Tuning a minibinder against the UPF0102 protein AUJ89_02515

The target was the UPF0102 protein AUJ89_02515 from an unclassified Candidatus Omnitrophota bacterium, possibly just one domain of it.

Target sequence: MAKTKEVGRWAECIAAHFLNIKGFKILSRNFNTRFGEIDIVAQGDGVIAFVEVRFRGKGSYLLPEETITYKKQQRIKTAASIYMNSFDLTDANVRFDVICVSKDKWFMLPNVRHIVDAF

Starting binder, a helical protein of 94 residues: SAFAELIAAFQELGELMDEYFKENGVDPDDFDNDLMRDIILGLIIGEGPVEALEELRDDDRLERIFTPEQLAEVRERVDEVLEAARRAEEAARQ

A model of the two together, with the target as the first chain:
Amino acid sequence: MAKTKEVGRWAECIAAHFLNIKGFKILSRNFNTRFGEIDIVAQGDGVIAFVEVRFRGKGSYLLPEETITYKKQQRIKTAASIYMNSFDLTDANVRFDVICVSKDKWFMLPNVRHIVDAF
Amino acid sequence: SAFAELIAAFQELGELMDEYFKENGVDPDDFDNDLMRDIILGLIIGEGPVEALEELRDDDRLERIFTPEQLAEVRERVDEVLEAARRAEEAARQ
Repeated sequence: MAKTKEVGRWAECIAAHFLNIKGFKILSRNFNTRFGEIDIVAQGDGVIAFVEVRFRGKGSYLLPEETITYKKQQRIKTAASIYMNSFDLTDANVRFDVICVSKDKWFMLPNVRHIVDAF
Repeated sequence: SAFAELIAAFQELGELMDEYFKENGVDPDDFDNDLMRDIILGLIIGEGPVEALEELRDDDRLERIFTPEQLAEVRERVDEVLEAARRAEEAARQ
């Protein structure tokens, strides 16, 4: 449990930095509601991107977008609606992205894959 | 470049430690590698990995994991990475 949370936070830091390098502005991290949560909210490419961050360790062959259930997608979309209403952004174009952070070996730099408009 | 030399030195350290983990029957995933994640994050975001590397060099767990001969080599490699990290920090200020 603590190990999983620590790896998740580590992966989110990497993803946020990667988005910054790509020119996105990070608006929020770990936006939580009773109905769902969003790992990163970022602005760039003319949209507000709601980003789910996934970590894949050595030996995983499943694509990150293949493991996001319809139920999880709906929870993210609900949290996004709450975010948009809370900050008066209801006219903004929105997008739902996935960032997969993966490592082949525990000591190597991670690979970062940005899947635009994943759902 | 100074950053490329740092990355290469870090990867050589990691390869050495990985080989010794295998020789000693230690699973890297069972070894608490929060410190290694901190080093990697520092390398990626450019916020000084030196403190985390110094913490690794001085970590008492290394004495319990490695033989005296392995530990001497690991610490030598950490010092090489530290020197590369300091050079990269100096180069970035210019």

The site combined a helical face of the target, bearing W10, C13, I14 and H17, with K103 on a strand and a loop containing W106, F107, L109 and P110. Every structure and outcome here was computed, and no binding was measured. Each round made replacements in the reference, the best binder so far, and was judged against it.

1. The first round tried D29→Y/I45→H. Binder D29, in a loop, had no steady target contact, while I45 in helix 2 rested against target H17. The model found the variant much less likely to bind and could not place it confidently. A polar ring may have suited position 45 poorly, but the two effects could not be separated.

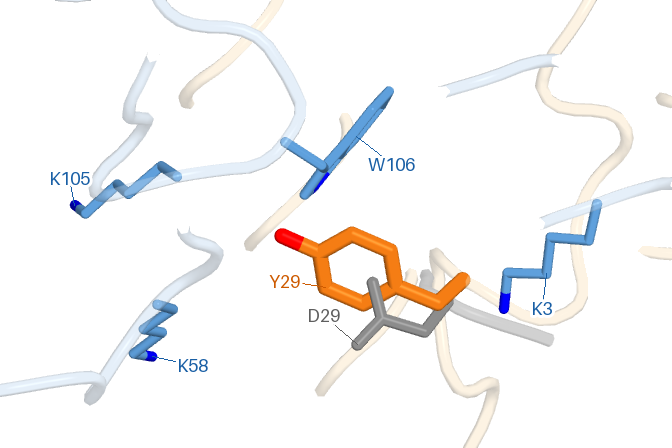
D29→Y, overlaid on the earlier pose near target K58, K105 and W106, with the old side chain gray, the new one orange and target residues blue. Dashes in these pictures mark polar contacts in a single prediction; some don't hold up in repeat predictions, and the text doesn't count them.

2. I40→Y changed a helix 2 residue that lay against target W10 and P110. Binding became far less likely by the model, and no reliable pose emerged. Tyrosine was probably too bulky or too polar for this space between the target's helix and loop.

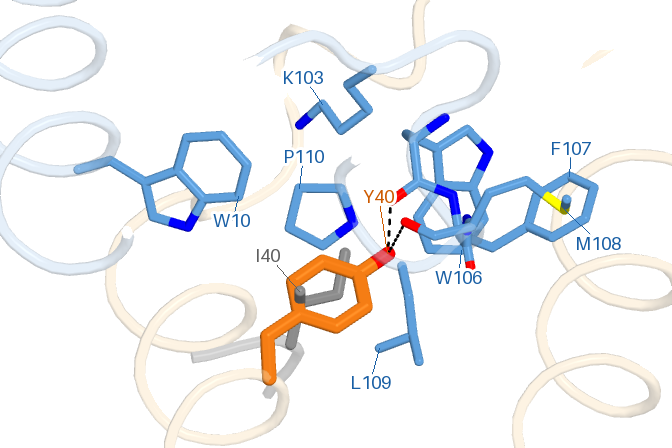
I40→Y among target W10, F107, L109 and P110.

3. M36→V shortened a helix 2 side chain that touched target W106. This binder was predicted to be much less likely to bind, and its placement was uncertain. In these surroundings, valine may have lacked the reach to support the target's indole ring.

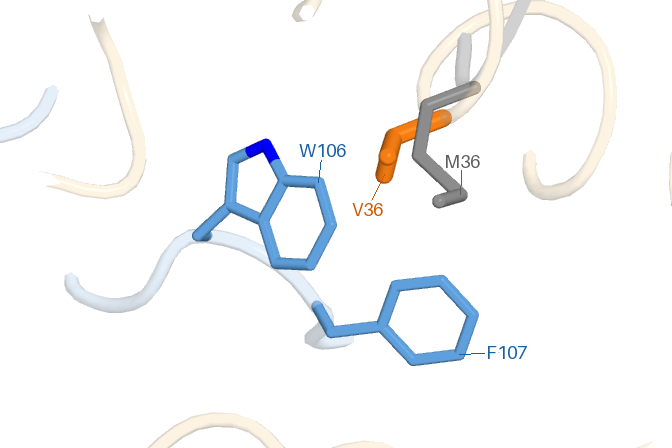
M36→V beside target W106 and F107.

4. F10→W enlarged a helix 1 ring that leaned on target F107. By the model, the variant was more likely to bind, and it became the reference. The new tryptophan touched both target W106 and F107 and hydrogen-bonded to the F107 backbone. Elsewhere, binder D18 gained a salt bridge to target K105, while binder R37 lost one to target E6. The indole probably helped by offering both a wider surface and a hydrogen-bond donor.

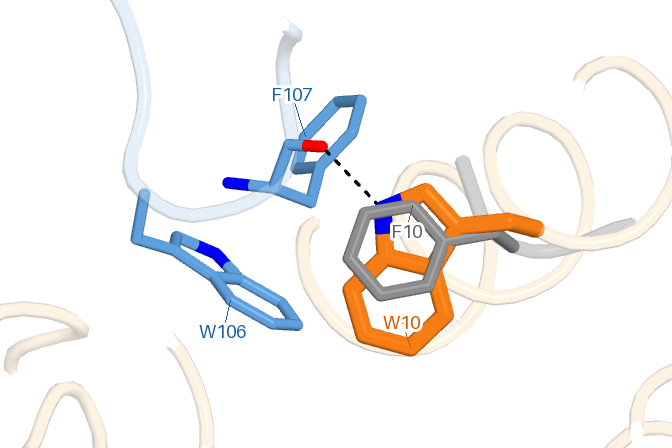
F10→W with target W106 and F107.

5. Next came W10→Y/D18→E/R37→D/I45→M. Binder W10 and D18 engaged the target's loop, R37 lay against target V7 and W10, and I45 met target H17. The modelled likelihood of binding was essentially unchanged, so the reference stayed. Binder Y10 kept the hydrogen bond to the target backbone but lost target W106, and E18 lacked the bridge to target K105. Binder D37 formed a salt bridge to target K103, and M45 still reached target H17. Gains and losses may have cancelled.

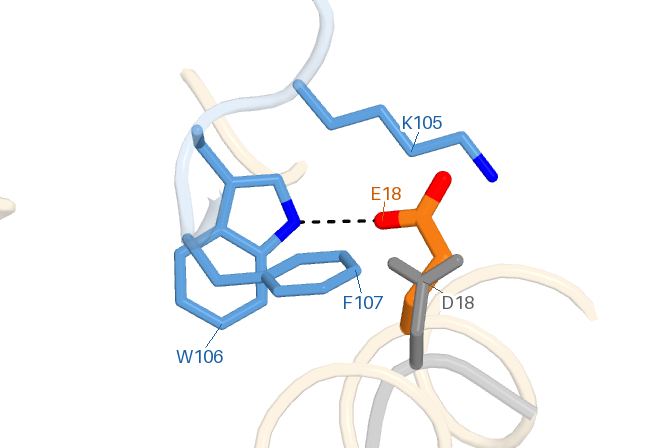
D18→E near target K105, W106 and F107.

6. R37→E/I45→E put two acids on helix 2. The arginine had touched target V7 and W10, hydrogen-bonding to the latter through its own backbone, and the isoleucine had touched target H17. The model rated the result less likely to bind. Both glutamates stayed in contact, but binder E37 lost target V7 and the hydrogen bond, with no salt bridge in return. Those losses, or a charge beside target H17, could explain the decline.

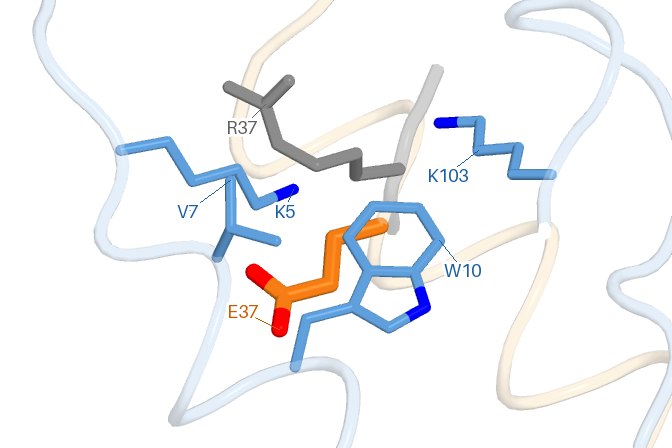
R37→E near target V7, W10 and K103.

7. I7→L moved the branch of a helix 1 side chain that rested on target L109. The variant was about as likely to bind, by the model, and was not adopted. Leucine only grazed target L109, while binder I44 picked up packing against target H17. Close contact at position 7 seemed dispensable.

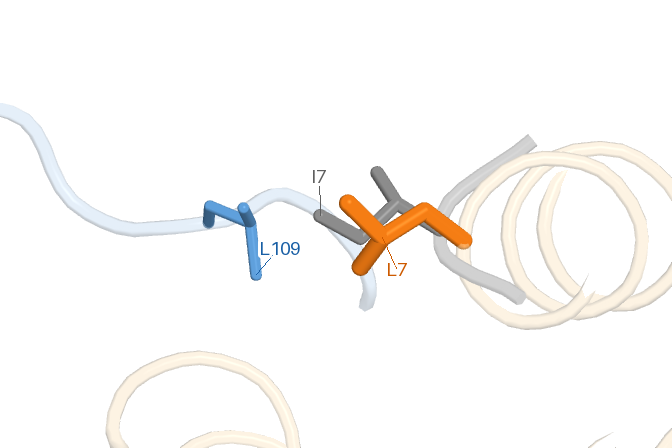
I7→L beside target L109.

8. M17→F/D18→M/F21→L/F31→L altered four binder residues around target W106. D18 hydrogen-bonded to that tryptophan and paired with target K105, and the other three packed against its ring. The predicted chance of binding fell sharply, with no dependable pose. Removing the polar contacts while reshaping the pocket probably cost the ring its fit, though no single replacement could be blamed.

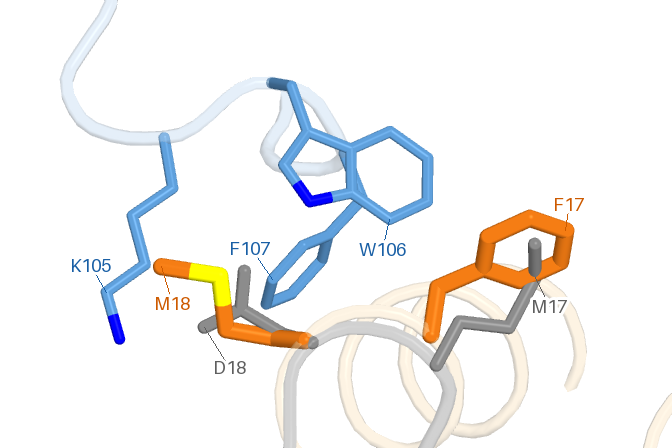
M17→F/D18→M, overlaid on the earlier pose, with target K105, W106 and F107.

9. M36→V/R37→Y changed neighbors in helix 2, the first touching target W106 and the second target V7 and W10. The pair made binding more likely by the model and was carried forward. Valine still reached target W106. Tyrosine kept the arginine's contacts and added packing against target K103, although binder D18 lost its bridge to target K105. An uncharged ring may have suited this lysine-flanked hydrophobic patch better. The same valine had fared badly in round 3, so its effect apparently depended on binder W10, Y37 or both.

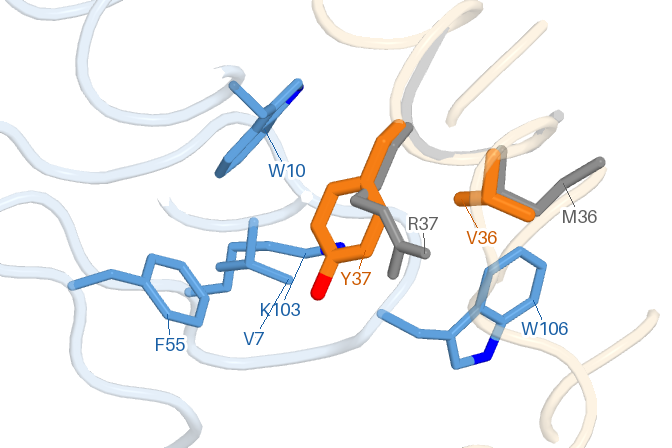
M36→V/R37→Y with target V7, W10, K103 and W106.

10. Y37→T replaced the ring lying against target V7, W10 and K103. The model judged this binder far less likely to bind. Threonine merely brushed target W10, C13 and I14, and neighboring contacts shifted. Position 37 probably needed real packing or a compensating interaction, such as the salt bridge made by the similarly short aspartate in round 5.

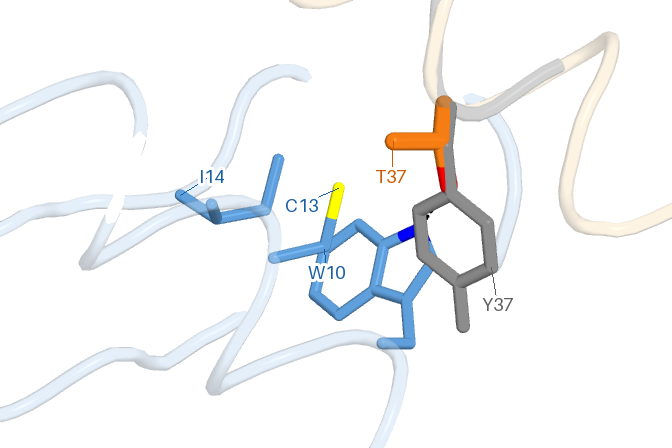
Y37→T with target W10, C13 and I14, the old binder overlaid on the new pose.

11. This round combined W10→E/E15→Y/D18→E/Y37→F. The three helix 1 residues all touched target F107, with W10 and D18 also engaging target W106, while Y37 covered target V7, W10 and K103. Binding was much less likely in the prediction, which settled on no clear pose. Putting a charge in place of the binder's tryptophan was a plausible cause, but was not tested alone.

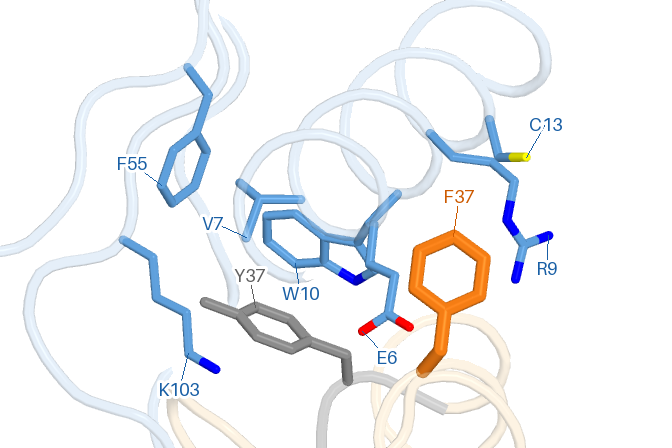
Y37→F near target V7, W10 and K103.

12. In G14→L/I45→V, the helix 1 glycine had only skimmed target W106 and F107, and the isoleucine had lain on target H17. The variant came out far less likely to bind, and the model could not position it reliably. The glycine may have left room for the target's two rings, although a contribution from valine could not be excluded.

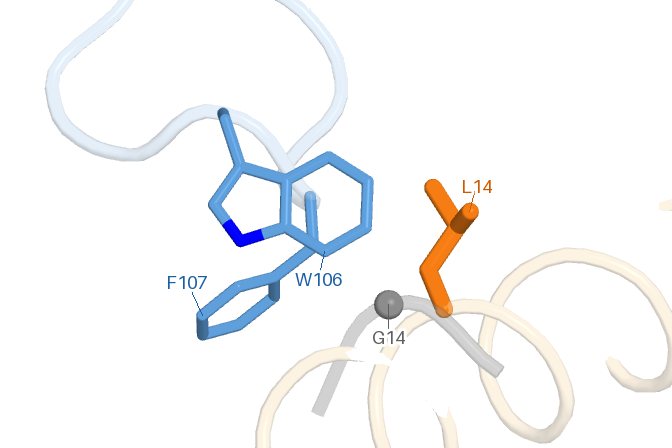
G14→L beside target W106 and F107.

13. W10→F/V36→M/Y37→D/I45→M affected the binder's contacts with target W106 and F107 through the first two positions, and with target W10 and H17 through the others. The model considered binding much less likely. Binder F10 hardly reached target F107 and made no hydrogen bond, while both methionines kept their contacts and D37 paired with target K103. The same D37 and M45 had been tolerated in round 5, which pointed toward the lost donor at position 10 without proving it.

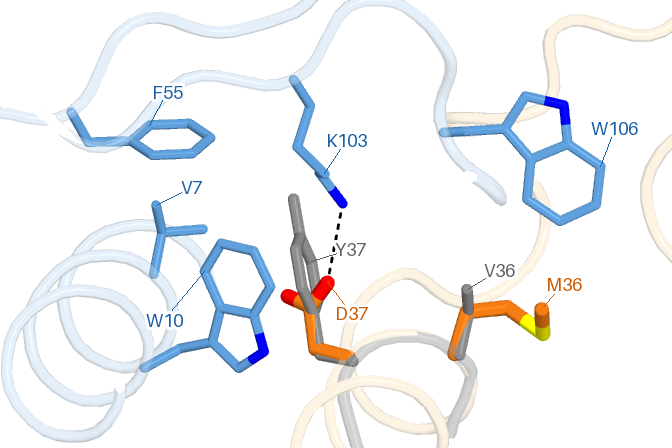
V36→M/Y37→D with target V7, W10, K103 and W106.

14. The round tested F21→M/D32→A/L41→I/I45→S. Binder F21 and D32 touched target W106, and D32 also paired with target K103. Binder L41 covered target W10, C13 and I14, and I45 met target H17. By the model, this variant was less likely to bind. Methionine held its contact, but alanine and serine made only faint ones, isoleucine no longer reached target I14, and binder Y37 lost its hydrogen bond. Thinner packing in several places probably added up.

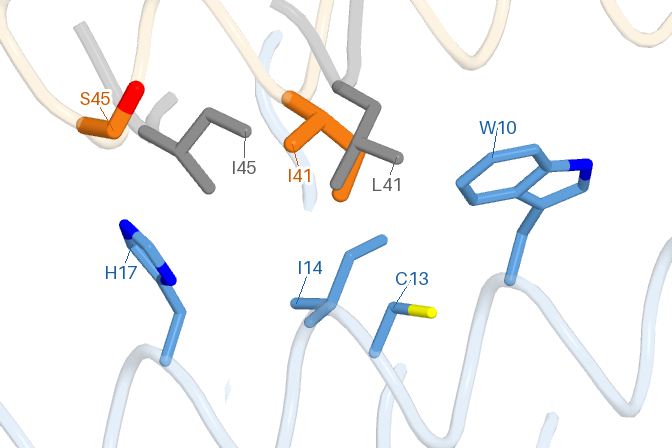
L41→I/I45→S against target W10, C13, I14 and H17.

15. D32→G/V36→T/I40→A/L43→I began from two binder residues touching target W106, I40 touching target W10, F107 and L109, and L43 touching target L109. The computed likelihood of binding dropped steeply. Of the four new residues, only threonine kept a steady contact. Alanine at position 40 probably left a gap in the middle of the interface, though the other losses could also have mattered.

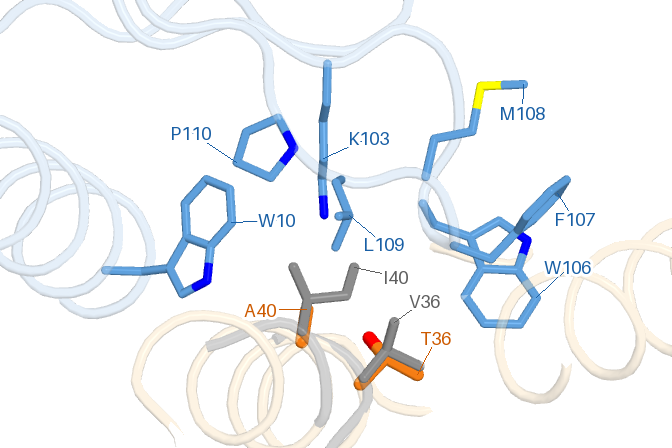
V36→T/I40→A among target W10, W106, F107 and L109.

16. I7→V/E15→K/F31→R/I45→G replaced residues touching target L109, F107, W106 and H17, respectively. The model made this binder much less likely to bind and gave no trustworthy pose. Two new positive charges near a lysine-bearing target loop may have been unfavorable, as may the loss of hydrophobic surface.

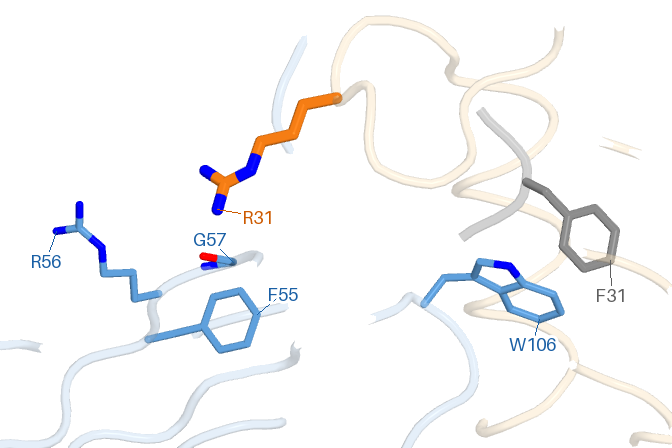
F31→R, overlaid on the earlier pose, near target F55, R56 and W106.

17. F21→M/I44→V/L56→F/R61→E changed F21, which touched target W106, and I44, which touched target I14, H17 and P110. Binder L56 and R61, in helices 3 and 4, had no steady target contact. The variant was more likely to bind, by the model, and became the reference. Methionine kept its contact. Valine retained target I14, P110 and a hydrogen bond from its own backbone to target H17, while binder P28 and D32 lost contacts. The interface did not explain the gain, which may have come from within the binder's fold.

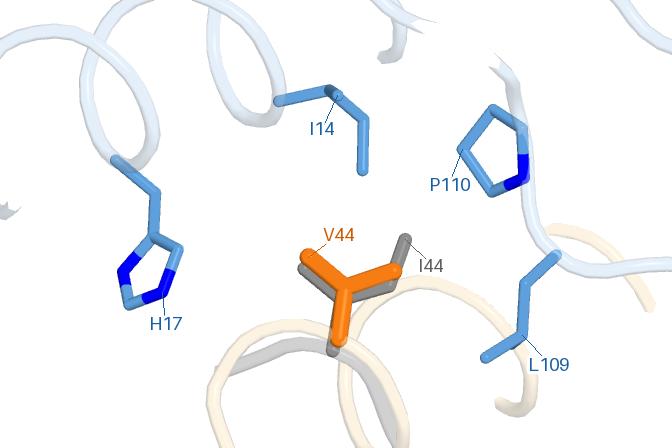
I44→V with target I14, H17, L109 and P110.

The best design was that of round 17, carrying F10→W/F21→M/M36→V/R37→Y/I44→V/L56→F/R61→E. It had a confidently predicted interface and, by the model, was far more likely to bind than the starting binder.

Final sequence: SAFAELIAAWQELGELMDEYMKENGVDPDDFDNDLVYDIILGLVIGEGPVEALEEFRDDDELERIFTPEQLAEVRERVDEVLEAARRAEEAARQ

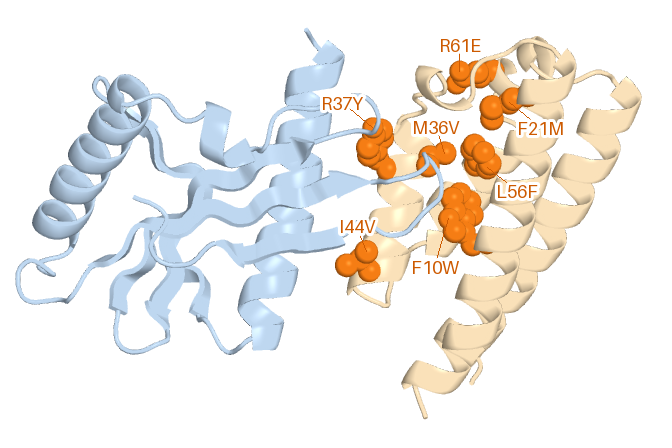
The final complex, with the target pale blue, the binder pale orange and side chains differing from the start as orange spheres.

The predictions favored a binder that enclosed target W106 and F107. Tryptophan at binder position 10 had the clearest support, supplying a broad ring and a hydrogen bond to the target backbone. Around it, the best design used glycine at 14, hydrophobic side chains at 17, 21, 31 and 36, and an acid at 18 that hydrogen-bonded to target W106, though these were mostly tested in groups.

Along helix 2, the predictions favored tyrosine at 37 against target V7 and W10, isoleucine at 40 between the target's helix and loop, and aliphatic residues at 41, 43, 44 and 45 over target C13, I14, H17, L109 and P110. They argued against tyrosine at 40 and threonine at 37. Less certainly, they disfavored alanine at 40, bulk at 14, a charge at 10, added positive charge near the target's loop, and small or polar residues at 45.